The surface this binder covered on its target, a roadblock/LC7 domain-containing protein from Vitreoscilla, had three parts: the N-terminus with its helix, a loop carrying an aspartate and a phenylalanine, and a helical face bearing two arginines.

Target sequence: MDNSEAVRKHQYIMARQDMFTRHVQALKKNFSDIEFIVIASDDGFPITHTLADDRDAARKAAMCASLGGLSDSVSAESGFNHTMATTIECENGLIFSRRVALDTDKSIEILVACSRTANYATALWTIKKTINDIIEDFNKR

Starting 80-residue minibinder: SDREMLEDFVREVERAIEERRGELSEDEVRQLRRIVRELLRLGRLRVDDFKRAARRYARSFLVQAIARQVFYKVLEKFVQ

This is the structural model for those sequences.
């Protein structure tokens, strides 16, 4: 991918930052067990988040990119295609990291951290619904 | 030009190091400077070269975040 294509894709996604923000704010409001949400570009640049500090969000966006890369290696070594999602089950919480294909050439990652009291199935369903709403809004002209 | 873009990247990385000195370990400063050194060796600033350098030399998420932030900041100046 050349620099012009990279900038064009980056700018296209960032121009839609407000749309992404509305959805993450609604998700956080509608599911009280969520600690934070970060949406990042597929190369680890933060698009929007619910954290207090942009620098923290940028670090977490980089984590999404690294997690995705490692997960893809695990999938490939296991005879599978690219990873769609990773869930990290912690002693005190759940972390959902999901890849979202917005269209044929643009994708994002969404990272959702939940407290341990979160119902796994409810959290996952709610995140998937938000993802579907995001894809729909992104593709509206 | 390639030279101007690369020179701006070097300046912006050093600026970011100074602004965030309190957050960066000495090792993390060295990691950022290794990324810079690799791109200087290549003599150009390109997306794939940057990704490879960051993957090779950034060992903390903070380094990755700073390097990416600077990279896109610089790229946007020169591609537009």

All structures and effects here were computed by modelling and comparing interfaces, and none was measured. A script chose the mutations, and each trial was built on and compared with the best design so far, which I'll call the working design. Mutations always refer to the binder.

Trial 1 looked at R46Q, V47Y and F61Y, and the predicted call was enhanced binding. In binder helix 3, Y47 kept the valine's backbone hydrogen bond to target N3 and its packing on A6, but also reached M1 and hydrogen-bonded to D43. Binder Y61 covered the same patch as the phenylalanine, and Q46 stayed peripheral. The longer, hydroxyl-bearing side chain at 47 was the likeliest contributor, though it wasn't tested alone. All three were kept.

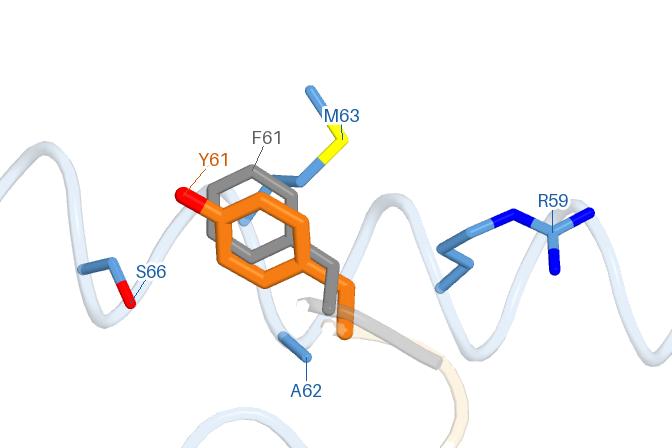
F61Y beside target R59, A62, M63 and S66, with the old side chain gray, the new one orange and target residues blue. Throughout, dashed lines are the polar contacts of just the one model drawn; a bond that most other predictions lack is treated as absent in the text.

With Y61P, Q64R and Y72L in trial 2, predicted affinity fell. R64 hydrogen-bonded to target S66, but P61 no longer reached target R59, and L72 lost target F45 and the hydrogen bond to D43. Removing two aromatic rings from binder helix 4, and adding a helix-straining proline, probably outweighed the gain. The working design stood.

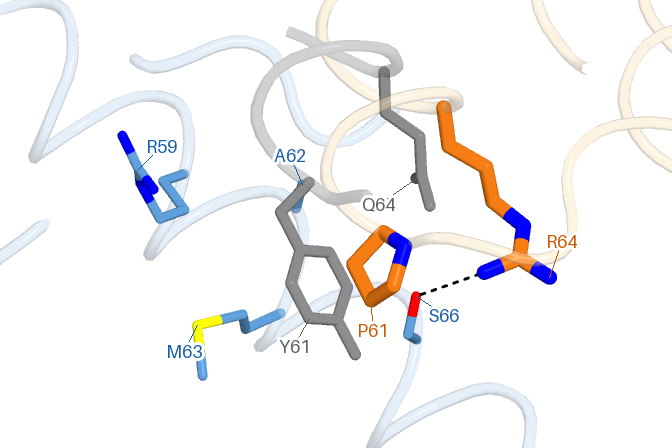
Y61P and Q64R beside target R59, A62, M63 and S66.

For L32F, D48R and A54L in trial 3, the model returned improved binding. The contacts didn't explain it: positions 32 and 54 had no consistent contact with the target before or after, and R48 only grazed target M1, whose backbone the aspartate had hydrogen-bonded. All three joined the working design.

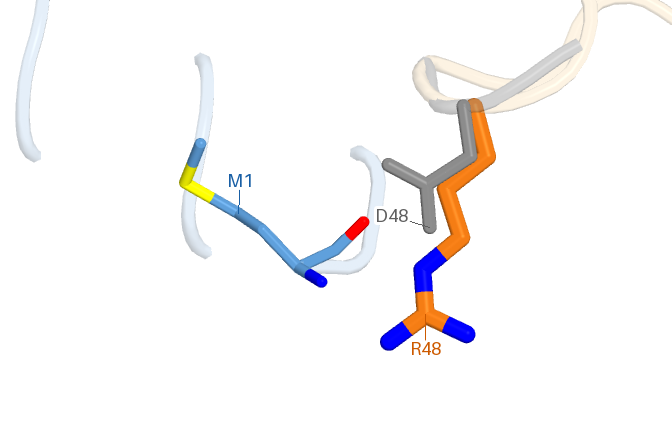
D48R next to target M1.

Trial 4 tested Y61R, Q69G and Y72H, and the prediction was greatly reduced binding. The model couldn't place the binder reliably, so only the old contacts offered clues. Y61 had lain across target R59, A62, M63 and S66, where an arginine might be repelled, and Y72 had joined target H10, F45 and D43. Glycine at the marginal position 69 may also have loosened the helix. None was kept.

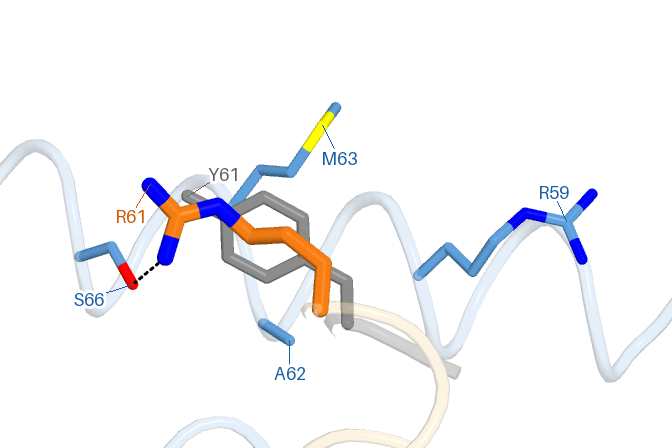
Y61R with target R59, A62, M63 and S66.

With L62S alone in trial 5, predicted affinity rose. In helix 4, the leucine had rested against target R55, whereas the serine sat against target R59. A small polar side chain plausibly suited this arginine-lined face better than a bulky hydrophobic one. S62 was carried forward.

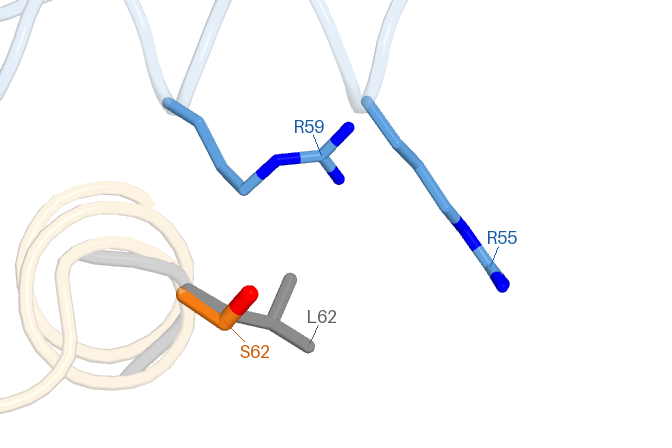
L62S with target R55 and R59.

The modelled result for L45M, Y47D and A65G in trial 6 was severely impaired binding, with no dependable complex. Aspartate at 47 removed the ring that had covered target M1 and A6, and would have brought a negative charge toward D43. Glycine removed the methyl group touching target A58. Loop residue 45 had held target N3 through a backbone hydrogen bond, so its side chain may have mattered less. The set was discarded.

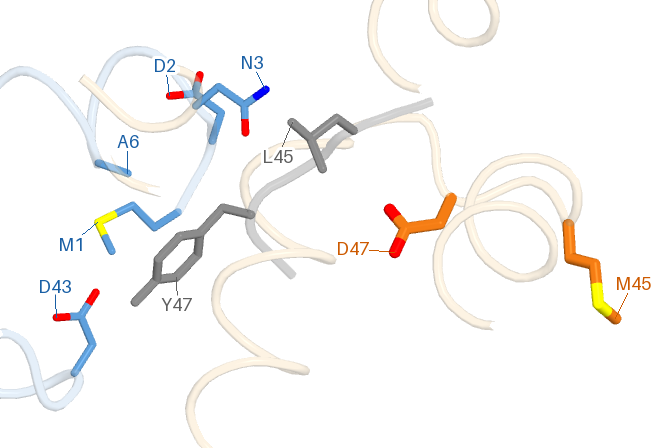
Y47D and L45M with target M1, N3, A6 and D43.

Trial 7 tried R20V, R48Q and E76R, and binding was predicted to weaken. V20, in helix 1, still touched target R55 and removed a close pairing of positive charges, which might have seemed helpful. Positions 48 and 76 only brushed the target either way. These contacts gave no clear reason for the loss, and the working design stayed unchanged.

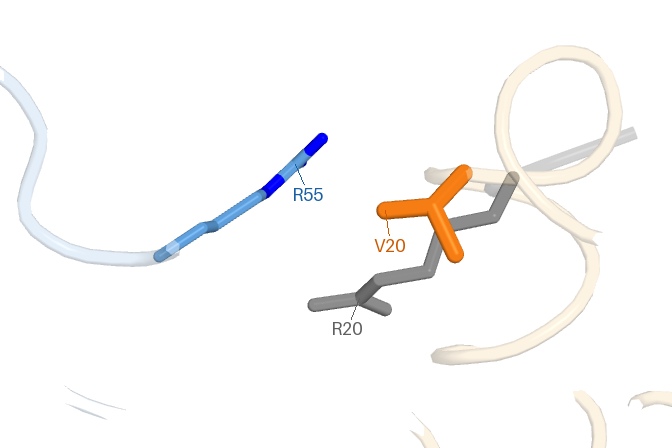
R20V next to target R55.

With E26R, K51E and F71L in trial 8, computed affinity went up. Neither R26 nor L71 had a lasting target contact, and E51, replacing a lysine that had skimmed target D43, put two negative charges close together. The gains appeared elsewhere: binder R68 added a salt bridge to target D43 and packing on F45, while binder Y61 hydrogen-bonded to target S66. The interface may have settled differently, but no single mutation could be credited. All three were kept.

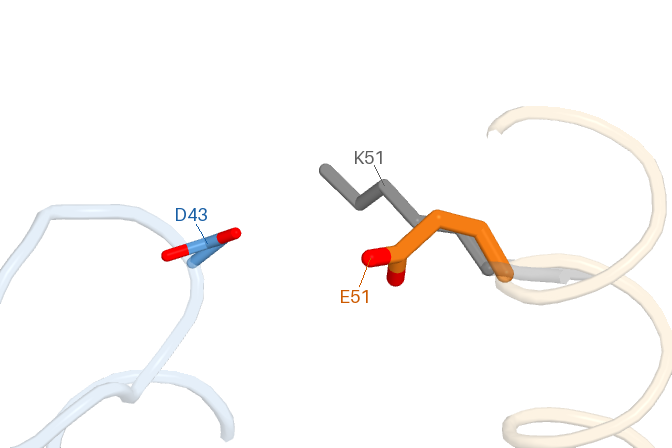
K51E next to target D43.

For E51K, Q64V and L75E in trial 9, the model gave much poorer binding and no trustworthy arrangement of the pair. L75 had nestled against target N3 and V7, where a glutamate would probably pay heavily for shedding water. Position 64 had hardly met the target, while E51K undid part of the previous set, so the blame couldn't be pinned on L75E alone. All were dropped.

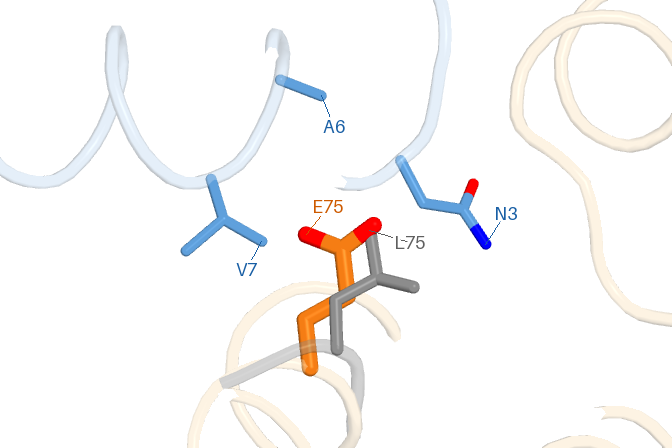
L75E with target N3, A6 and V7.

Trial 10 looked at Y47F, V79R and Q80R, and the predicted call was sharply reduced binding. F47 kept its packing and backbone hydrogen bond but, lacking the hydroxyl, lost the bond to target D43. V79 had fitted against target N3, S4 and V7, whereas the long, charged R79 merely grazed target Q11. R80 found no steady partner. Either of the first two changes could have been costly, and nothing was kept.

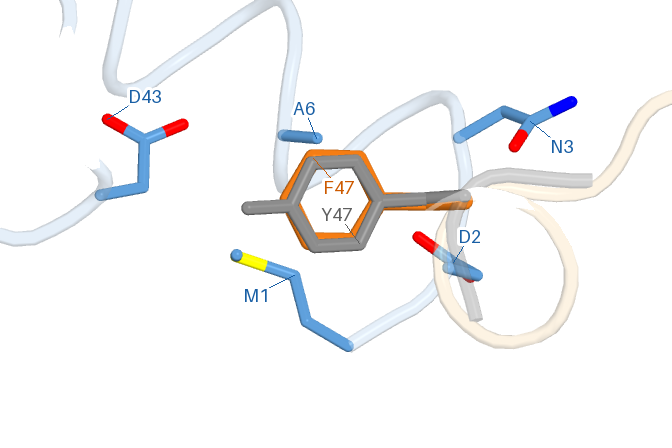
Y47F with target M1, N3, A6 and D43.

With Y61H, A65R and Y72F in trial 11, expected affinity fell steeply, and the binder's position became uncertain. A65 had sat directly against target A58, probably leaving little room for arginine on an already positive face. F72 could not make the tyrosine's hydrogen bond to target D43, and H61 offered a smaller, more polar ring to target A62 and M63. The working design stood.

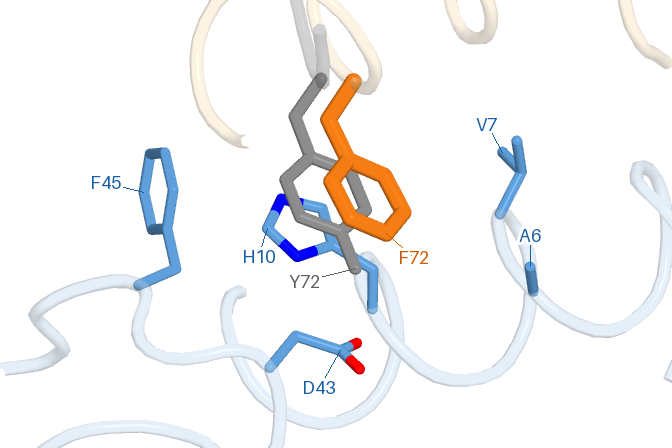
Y72F with target A6, H10, D43 and F45.

The model's output for Y47F, E51Q and V79E in trial 12 was impaired binding. F47 touched target D43 but again lacked the hydrogen bond, while E79 bonded to target N3, kept V7 and lost S4. Q51 relieved the like-charge pairing, yet the contacts that binder R68 and Y61 had gained in trial 8 vanished. That hinted at an indirect role for E51 without proving it. These mutations were left behind.

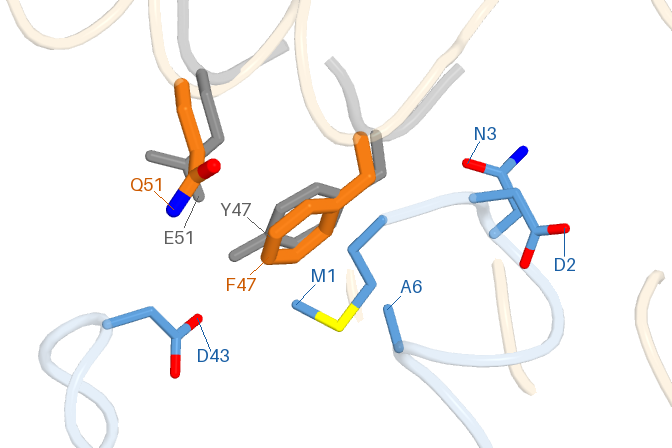
Y47F and E51Q with target M1, N3, A6 and D43.

Trial 13 tested S62K by itself, and the prediction was far weaker binding, with no credible docked structure. The serine had lain against target R59, so lysine would have put a long, positive side chain beside an arginine. Since leucine had been tolerated here earlier, charge probably mattered beyond size alone. Serine stayed.

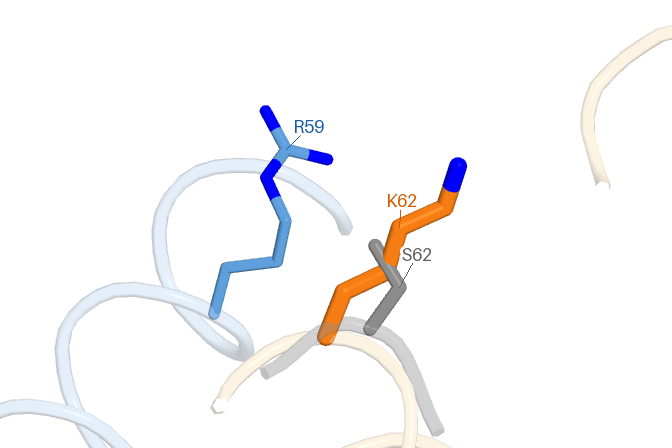
S62K next to target R59.

With R20Y, Y61P and Y72F in trial 14, predicted affinity dropped a long way. Y20 still leaned on target R55, but P61 held only target M63, giving up A62 and S66. F72 retained target A6 and H10 while losing F45 and the D43 hydrogen bond, and binder R68 also slipped off target F45. As in trial 2, replacing both helix 4 tyrosines seemed to weaken two patches at once. None was adopted.

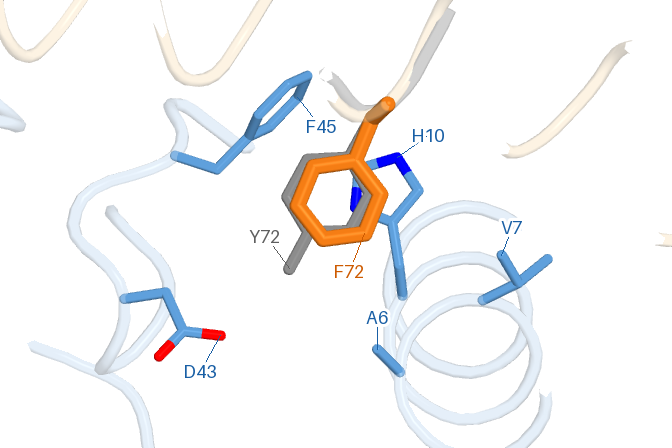
Y72F beside target A6, H10, D43 and F45.

For Q46L, R68K and L75F in trial 15, the computed result was badly impaired binding. L46 remained peripheral, and F75 touched target N3 and V7 as the leucine had. K68 kept the hydrogen bond to the backbone of target D43 but lost the salt bridge and the packing along D43, G44 and F45. Lysine preserved the charge, but apparently couldn't replace arginine's broad, flat guanidinium group. Binder Y61 also lost its bond to target S66, and binder Y72 its contact with target A6. The set was rejected.

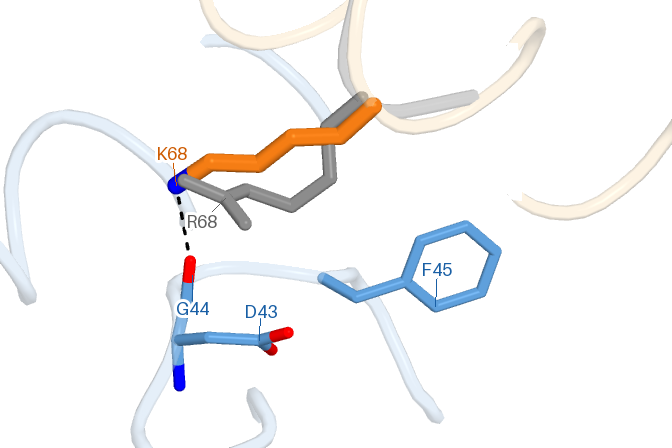
R68K with target D43, G44 and F45.

Trial 16 looked at L75F alone, and the predicted call was essentially unchanged binding. The ring met target N3 and V7 just as leucine had, although binder Y72 lost contact with target A6. This pointed to R68K as the likelier cause of the previous drop, without excluding Q46L or a combined effect. Leucine was retained.

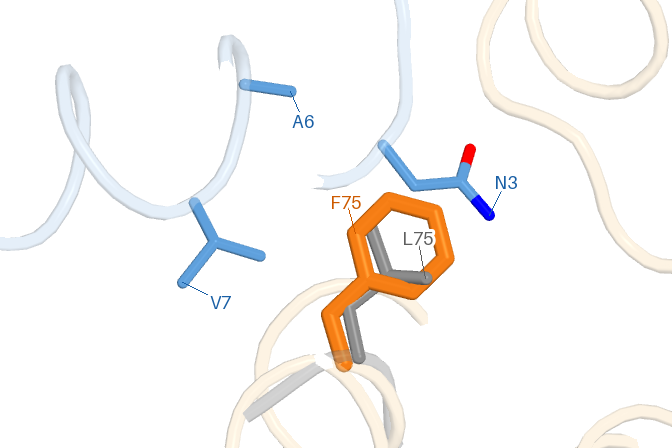
L75F with target N3, A6 and V7.

The best design overall came from trial 8 and carried E26R, L32F, R46Q, V47Y, D48R, K51E, A54L, F61Y, L62S and F71L. It was predicted to bind far better than the start, with a confidently modelled interface.

Final sequence: SDREMLEDFVREVERAIEERRGELSRDEVRQFRRIVRELLRLGRLQYRDFERALRRYARSYSVQAIARQVLYKVLEKFVQ

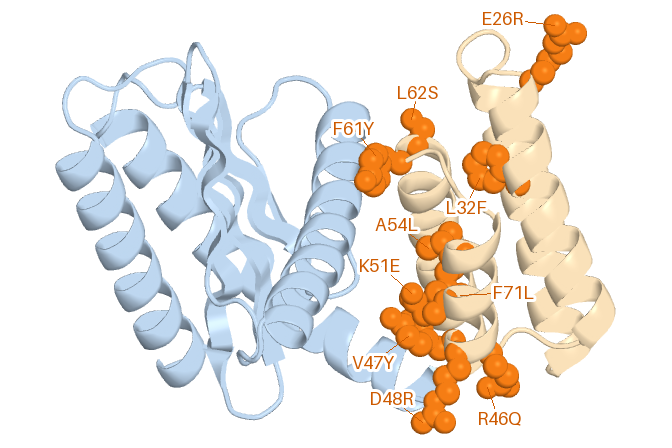
The whole final complex, with the target pale blue, the binder pale orange and side chains that differ from the start as orange spheres.

For this target, the predictions favored surrounding its D43 loop with binder Y47, R68 and Y72, side chains that combine flat packing surfaces with hydrogen-bond donors. Along the target's N-terminal helix, they favored backbone hydrogen bonds to N3 from binder positions 45 and 47, leucine or phenylalanine at 75, and valine at 79. On the arginine-bearing face, they favored an aromatic ring at binder position 61, a small serine at 62 and alanine at 65, with binder E23 forming a salt bridge to target R55.

The clearest thing to avoid was lysine at binder position 62, beside target R59. The other warnings came from combined mutations and were less certain: the predictions disfavored removing the tyrosine hydroxyls at 47 and 72, swapping R68 for lysine, putting proline or glycine in helix 4, crowding position 65, and placing charges at 75 or 79, where compact nonpolar surfaces met target V7.